Engineer: The target is a PTS EIIB type-2 domain-containing protein from Bacillota.

Target sequence: MAGKLKLLVCCGNGAGTSMMIKLNVEKVTKKMGLGIQEIRHCAVSEGKSAAGQYDIVLCSKNFVSMFADAEKRGTKIVGLKNVMSAKEIEEGLAAAINK

Starting minibinder: SPEEEREKYLKIIFKKLLDIMDGKEDEETAEEIIKLFKYMNRKDFRDIRTTIEMLLEETKNKKIKKLLNKIVKAVDKFLQ

Backbone model:
């Protein structure tokens, strides 16, 4: 029962893009050996209201400011320049976990 | 249902795109992706195109870029 993280992915403009990002995050978290309780993907507007229920939000860099309230409450926000970048996702998750 | 089948194939396309990015795939994989385009609608093609553009920004590998460009050319034929 390693630490179990709840992740929210809020960076897709379409259903296919959101699915791809979630698949990429799943691959990266598995490579990192992270304990994952949940990975949810949703629209940015829904994610804004839900973010506080999650440990880490991954989103396009352009949307980071939308999660300021959740960040004040302790949720870590990972802004991605390229949401398809496994390297950015891994680096962002590693930084968020160490905070 | 036809919508469930379409979504299944869309997921397969995206998984294969990730496999291409891992550097172990070839022209056969790109052709397999293109064969699935017959199940896709215009919204799907826009999603696939946007995704490939992002993937092209991520890689400097010429082989991977060549495969991705082949796929996007096929997407553009369906969008015209």

Analyst: Every structure and outcome here comes from computational prediction, with nothing measured in an assay.

Engineer: In the binder's third helix, Met54 lies against target Val83 and Met84 and makes a backbone hydrogen bond to Asn82. If the binder carried M54L, would its predicted binding get stronger?

Analyst: Yes, it is predicted to get stronger, so this mutant becomes the incumbent, the design to beat. Leu54 keeps the hydrogen bond and the Met84 contact, and leans on Asn82 in place of Val83. A shorter, less flexible hydrophobic side chain may sit more neatly against this loop.

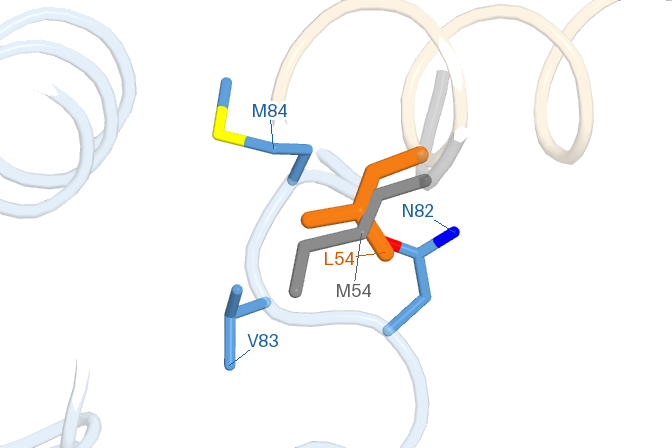
M54L beside target Asn82, Val83 and Met84, with the old side chain in gray, the new one in orange and target residues in blue. In every panel, a dashed line is a polar contact in that particular model; the text goes by what most predictions agree on, which may be fewer bonds.

Engineer: Binder Ala30, in the second helix, has no lasting contact with the target. Will A30V let the binder engage it more strongly?

Analyst: No, about as strongly in the model, and the incumbent stays. Val30 doesn't reach the target either, which probably explains the result. Binder Leu55 loses touch with target Met20, at no evident cost.

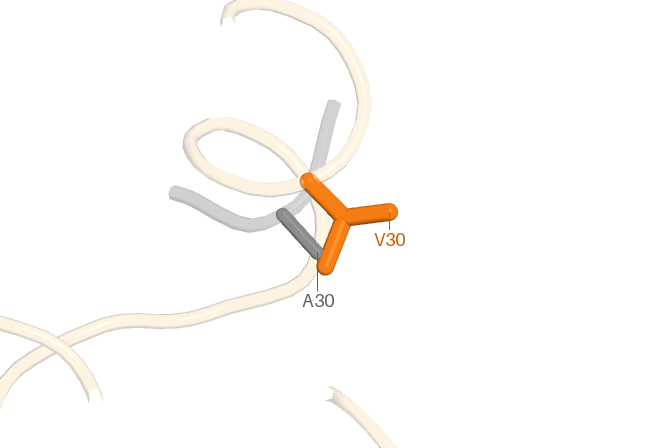
A30V, with no target residue near enough to draw.

Engineer: Leu17, in the binder's first helix, just grazes target Met20. How would you classify L17M for predicted affinity: enhancing, neutral or detrimental?

Analyst: Neutral, so Leu17 stays. The methionine does settle against target Met20, but binder Leu55 loses its contact with that same residue. One hydrophobic contact may simply be replacing another.

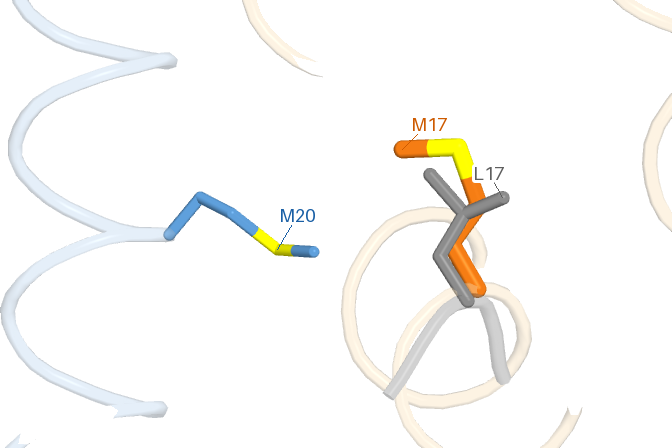
L17M beside target Met20.

Engineer: Binder Leu55, in the third helix, rests on target Met20 and Met84. With L55Y, would predicted binding get stronger?

Analyst: No, it is expected to weaken instead. Tyr55 only skims Asn82 and Met84. Elsewhere, binder Met21 meets target Met20 and binder Asp47 hydrogen-bonds to the Thr17 backbone, but binder Lys11 loses target Leu23 and binder Lys24 comes near the like-charged Lys27. A bulky ring with a polar tip seems to suit this methionine patch less well than leucine, which stays.

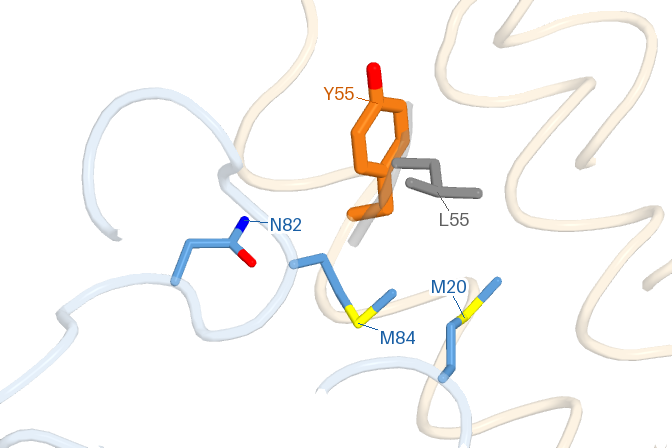
L55Y with target Met20, Asn82 and Met84.

Engineer: Asp22, in the binder's first helix, forms a salt bridge with target Lys27. Will D22S let the binder engage more strongly?

Analyst: No, less strongly, according to the prediction. Ser22 makes no lasting contact, and binder Lys11 slips off target Leu23. Serine is short and uncharged, so losing the charge pair is the likely cost. Asp22 is kept.

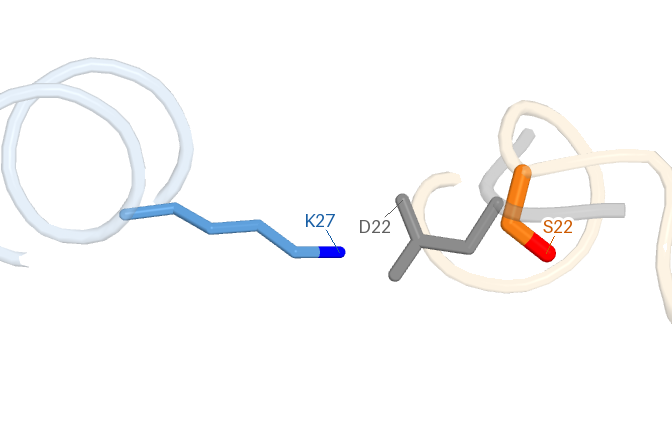
D22S beside target Lys27.

Engineer: Binder Leu18, in the first helix, contacts target Met20, Leu23 and Asn24, while Glu58, in the third, rests on target Ser85 and hydrogen-bonds to it. Are L18M and E58N together enhancing, neutral or detrimental?

Analyst: Detrimental to predicted affinity, and neither is kept. The model can't place this mutant reliably, so there are no new contacts to read. Methionine is more flexible than leucine, and asparagine lacks glutamate's reach and charge. Either could matter, but the pair can't tell us which does.

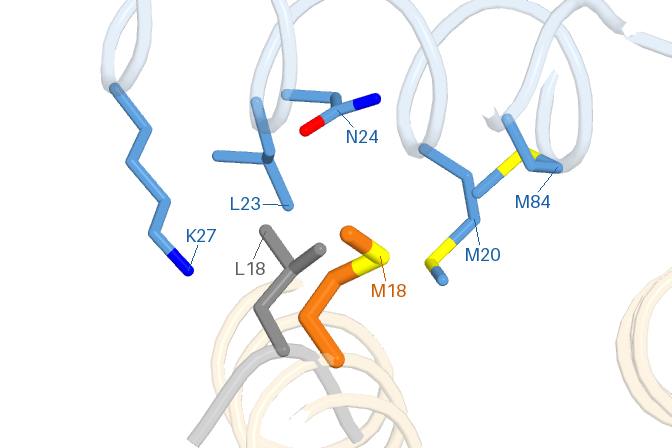
L18M with target Met20, Leu23, Asn24, Lys27 and Met84.

Engineer: Phe14, in the binder's first helix, covers target Gly16, Met19 and Met20. If the binder carried F14Q, would its modelled binding get stronger?

Analyst: No, it is predicted to weaken sharply, so the incumbent stands. No dependable binding arrangement emerges. My inference is that a polar amide fares badly against this greasy surface, where it would give up water and find few hydrogen-bond partners in return.

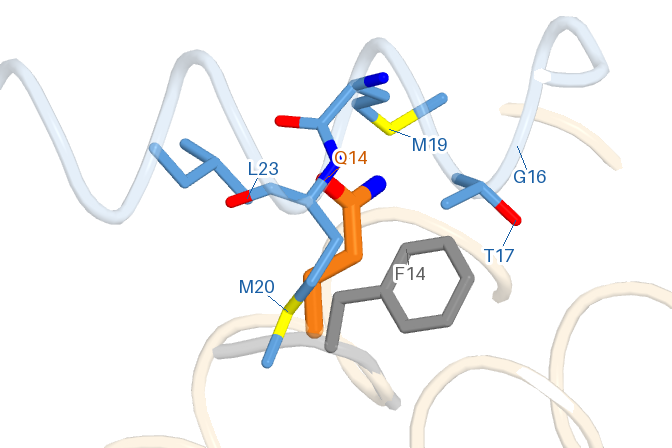
F14Q laid onto the earlier design's pose, with target Gly16, Thr17, Met19, Met20 and Leu23.

Engineer: Binder Leu54 sits against target Asn82 and Met84, with its backbone hydrogen bond to Asn82. Will L54F let the binder engage more strongly?

Analyst: No, the model has it engaging less strongly, and leucine stays. Phe54 touches target Asn13, Thr17, Val83 and Met84, but the Asn82 bond is gone. Although binder Leu17 gains target Met20, binder Lys11 loses Met19, Asp47 loses Gly16, and Glu58 loses its bond to Ser85. The ring appears to win its own contacts by shifting the rest of the binder out of place.

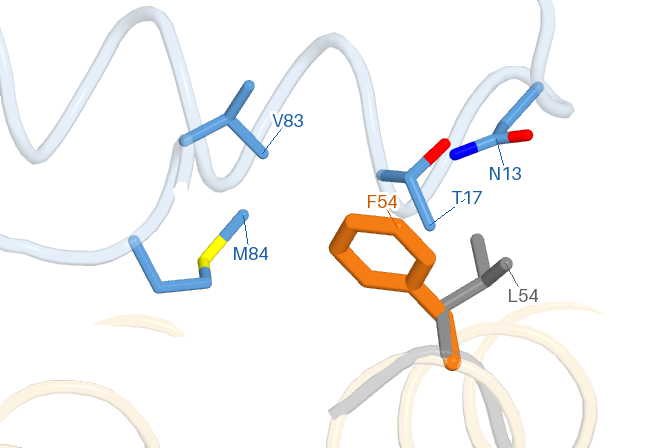
L54F with target Asn13, Thr17, Val83 and Met84, the old binder laid onto the new pose.

Engineer: Binder Glu58 lies against target Ser85 and hydrogen-bonds to it. How would you classify E58K?

Analyst: Detrimental to predicted affinity, so it is dropped. The mutant's position on the target is uncertain. Lysine reverses the charge and cannot accept a hydrogen bond through its side chain, so this loop may prefer a carboxylate. That would also fit the earlier mutant containing E58N.

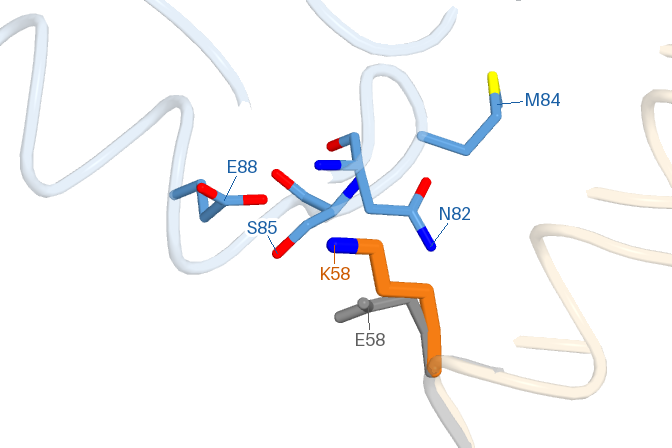
E58K laid onto the earlier design's pose, with target Asn82, Met84, Ser85 and Glu88.

Engineer: In the binder's first helix, Glu7 brushes target Met19, and Lys11 lies across Met19 and Leu23. With E7D and K11N, would predicted binding get stronger?

Analyst: No, it is expected to weaken, and both are discarded. The model finds no convincing placement. Lysine's long hydrocarbon stem can cover hydrophobic residues in a way asparagine cannot, which may be the cause. But both side chains get shorter, and their effects can't be separated.

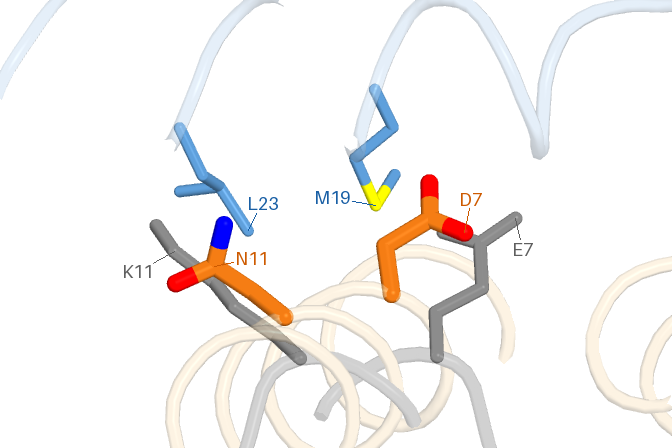
K11N and E7D with target Met19 and Leu23.

Engineer: Back at binder Leu55, which contacts target Met20 and Met84, will L55K give stronger engagement?

Analyst: No, far weaker in the prediction, with no trustworthy bound structure. Lysine would bring a charge into a hydrophobic patch. Taken with the tyrosine result, this suggests a need for a nonpolar side chain of moderate size, and Leu55 remains.

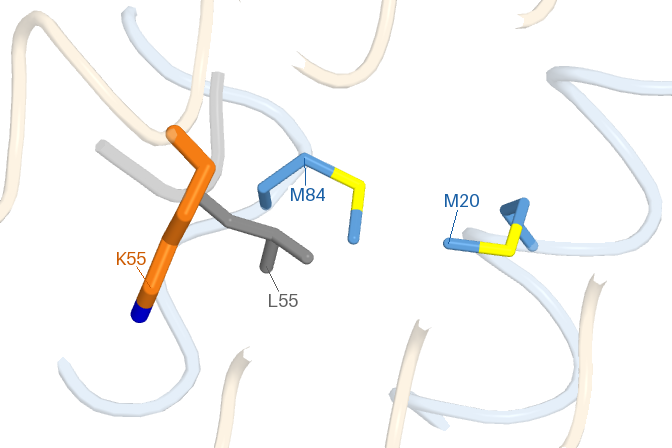
L55K beside target Met20 and Met84.

Engineer: Binder Lys15, in the first helix, leans on target Leu23, while Glu28, in the second, has no regular target contact. Are K15R and E28K together enhancing, neutral or detrimental?

Analyst: Enhancing for predicted affinity, and both enter the incumbent. Arg15 still leans on Leu23, Lys28 stays clear of the target, and binder Leu55 loses target Met20. The contacts don't explain the gain, and neither change can be credited alone.

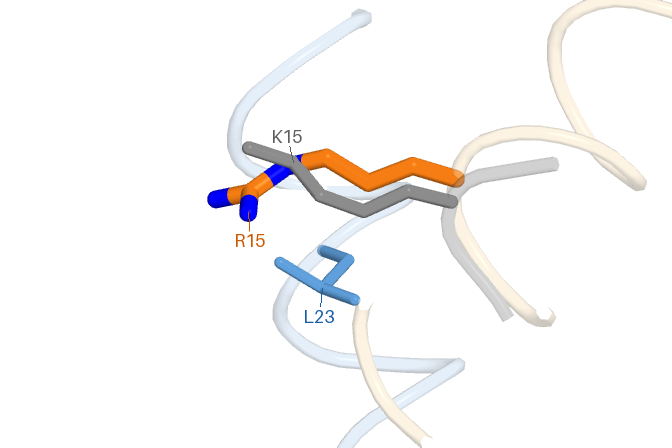
K15R beside target Leu23.

Engineer: Asp47, in the binder's third helix, sits against target Gly16 and hydrogen-bonds to its backbone. If the binder carried D47S, would predicted binding get stronger?

Analyst: No, it is expected to stay about the same, so Asp47 is retained. Ser47 loses the bond and only just reaches Gly16. That bond apparently adds little in this design, perhaps because water can satisfy the same groups.

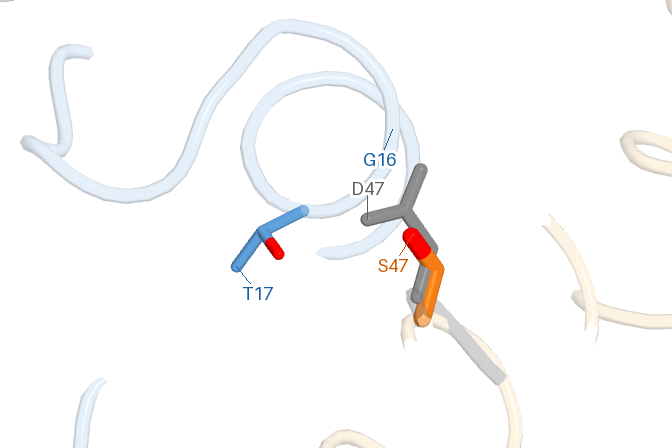
D47S with target Gly16 and Thr17.

Engineer: Binder Phe14 still covers target Gly16, Met19 and Met20. Will F14G let the binder engage more strongly?

Analyst: Yes, far more strongly in the model, making this the new incumbent. Binder Gly14 has only glancing contact with target Met20 and Leu23. However, binder Leu10 now reaches target Met20 and binder Thr51 reaches Met84, while binder Leu18 gives up Met20. Removing the ring may let the surrounding surfaces fit together better. The trouble with glutamine, then, is probably what it adds here more than the loss of the ring.

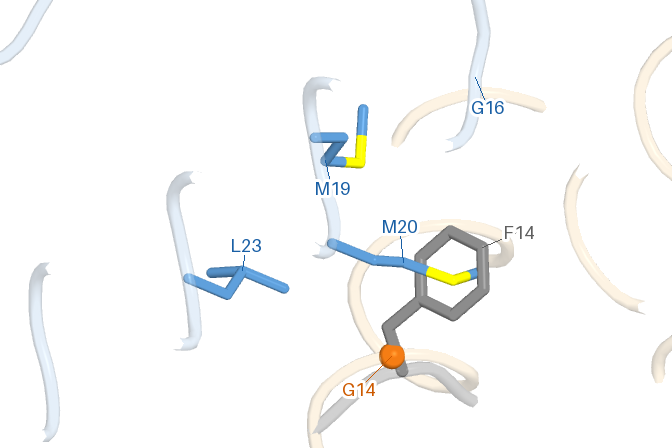
F14G with target Gly16, Met19, Met20 and Leu23.

Engineer: Binder Lys35, in the second helix, makes no consistent contact with the target. How would you classify K35A?

Analyst: Neutral for predicted affinity, and it isn't adopted. Ala35 is also away from the interface, so trimming the side chain presumably alters nothing the target meets.

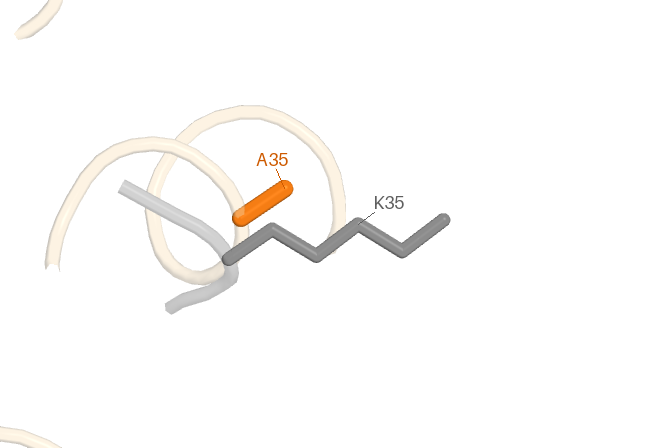
K35A, with no target residue close enough to show.

Engineer: In the incumbent, binder Glu58 nestles against target Asn82 and Ser85 and hydrogen-bonds to both. With E58Q, would predicted binding get stronger?

Analyst: No, it is predicted to weaken greatly, and no reliable placement is found. Glutamine has nearly the same shape, but trades a charged carboxylate for a neutral amide. Along with the lysine result, that points to the negative charge and its strong hydrogen-bond accepting ability as what this loop favors. Glu58 stays.

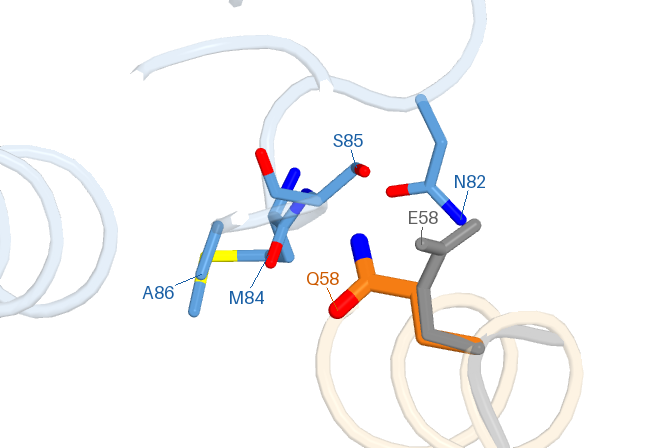
E58Q laid onto the earlier design's pose, with target Asn82, Met84, Ser85 and Ala86.

Engineer: Binder Gly14 lightly touches target Met20 and Leu23. Will G14N let the binder engage more strongly?

Analyst: No, much less strongly in the prediction, so glycine is kept. The model cannot settle on a bound arrangement. Like glutamine, asparagine would put a polar amide against a hydrophobic surface, and it would also take up the room glycine leaves. Size alone can't explain it, since the larger phenylalanine does allow a defined interface.

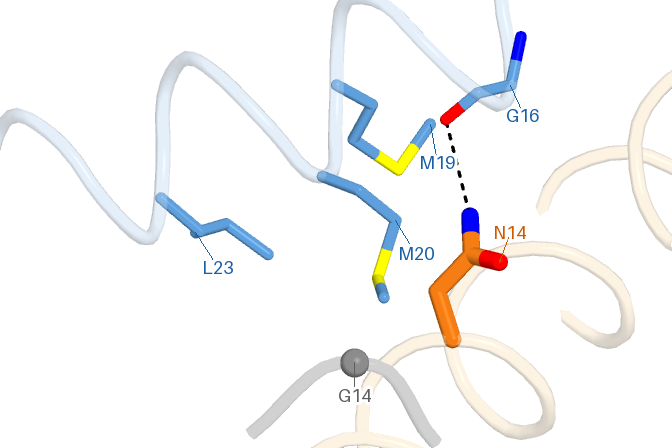
G14N with target Gly16, Met19, Met20 and Leu23.

Engineer: Thr51, in the binder's third helix, contacts target Met20 and Met84. Is T51V enhancing, neutral or detrimental?

Analyst: Enhancing for predicted affinity, and the mutant takes over as incumbent. Val51 keeps both methionines and adds target Thr17, to which binder Asp47 also gains a backbone hydrogen bond. Valine has threonine's shape with a methyl replacing the hydroxyl, which likely suits these nonpolar neighbors.

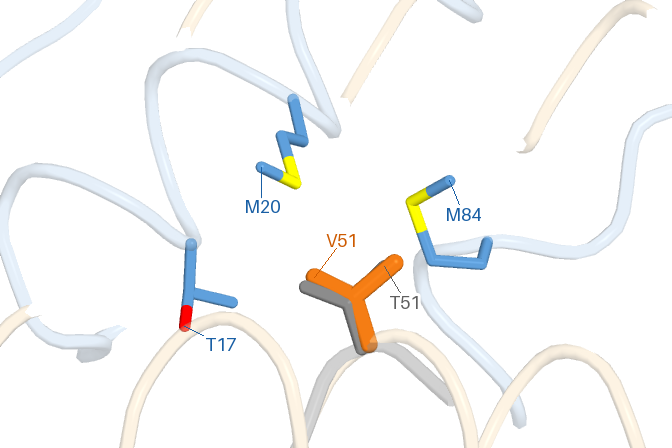
T51V with target Thr17, Met20 and Met84.

Engineer: Asp19, in the binder's first helix, only grazes target Lys27. If the binder carried D19N, would predicted binding get stronger?

Analyst: No, it is expected to stay about the same, and the incumbent holds. Asn19 grazes Lys27 too. This charge seems too peripheral to matter much, unlike that of binder Asp22, which forms the salt bridge.

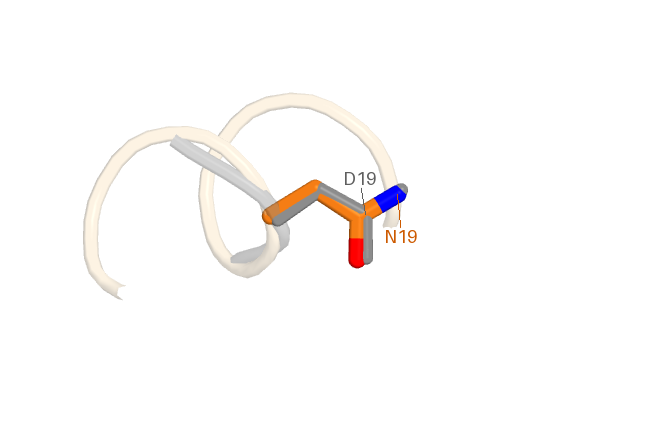
D19N, with no target residue near enough to be drawn.

Engineer: Which design comes out best overall?

Analyst: The one carrying M54L, K15R, E28K, F14G and T51V. It is predicted to bind far better than the starting design, and its interface is modelled with confidence.

Final sequence: SPEEEREKYLKIIGRKLLDIMDGKEDEKTAEEIIKLFKYMNRKDFRDIRTVIELLLEETKNKKIKKLLNKIVKAVDKFLQ

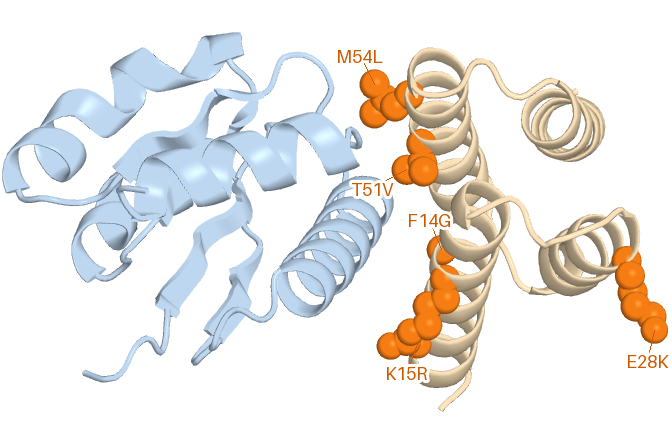
The whole final complex, with the target in pale blue, the binder in pale orange and side chains that differ from the start as orange spheres.

Engineer: So what does this target want from a binder?

Analyst: The predictions favor a close hydrophobic fit over target Met19, Met20, Leu23 and Met84. From the binder's first helix, Leu10, Leu18 and the long side chains of Lys11 and Arg15 provide cover, with glycine the best of the residues tried at position 14. From the third helix, compact nonpolar side chains do best: Val51, Leu54 and Leu55.

Around that patch, the predictions favor two binder carboxylates, Asp22 paired with target Lys27 and Glu58 bonded to target Asn82 and Ser85. Binder Glu57 also bonds to Asn82, though its contribution is untested. Binder Asp47 ends up bonded to target Gly16 and Thr17, but serine does about as well there in an earlier design.

The predictions argue against polar amides at binder position 14, aromatic rings at 54 or 55, lysine at 55, and giving up the negative charge at 22 or 58.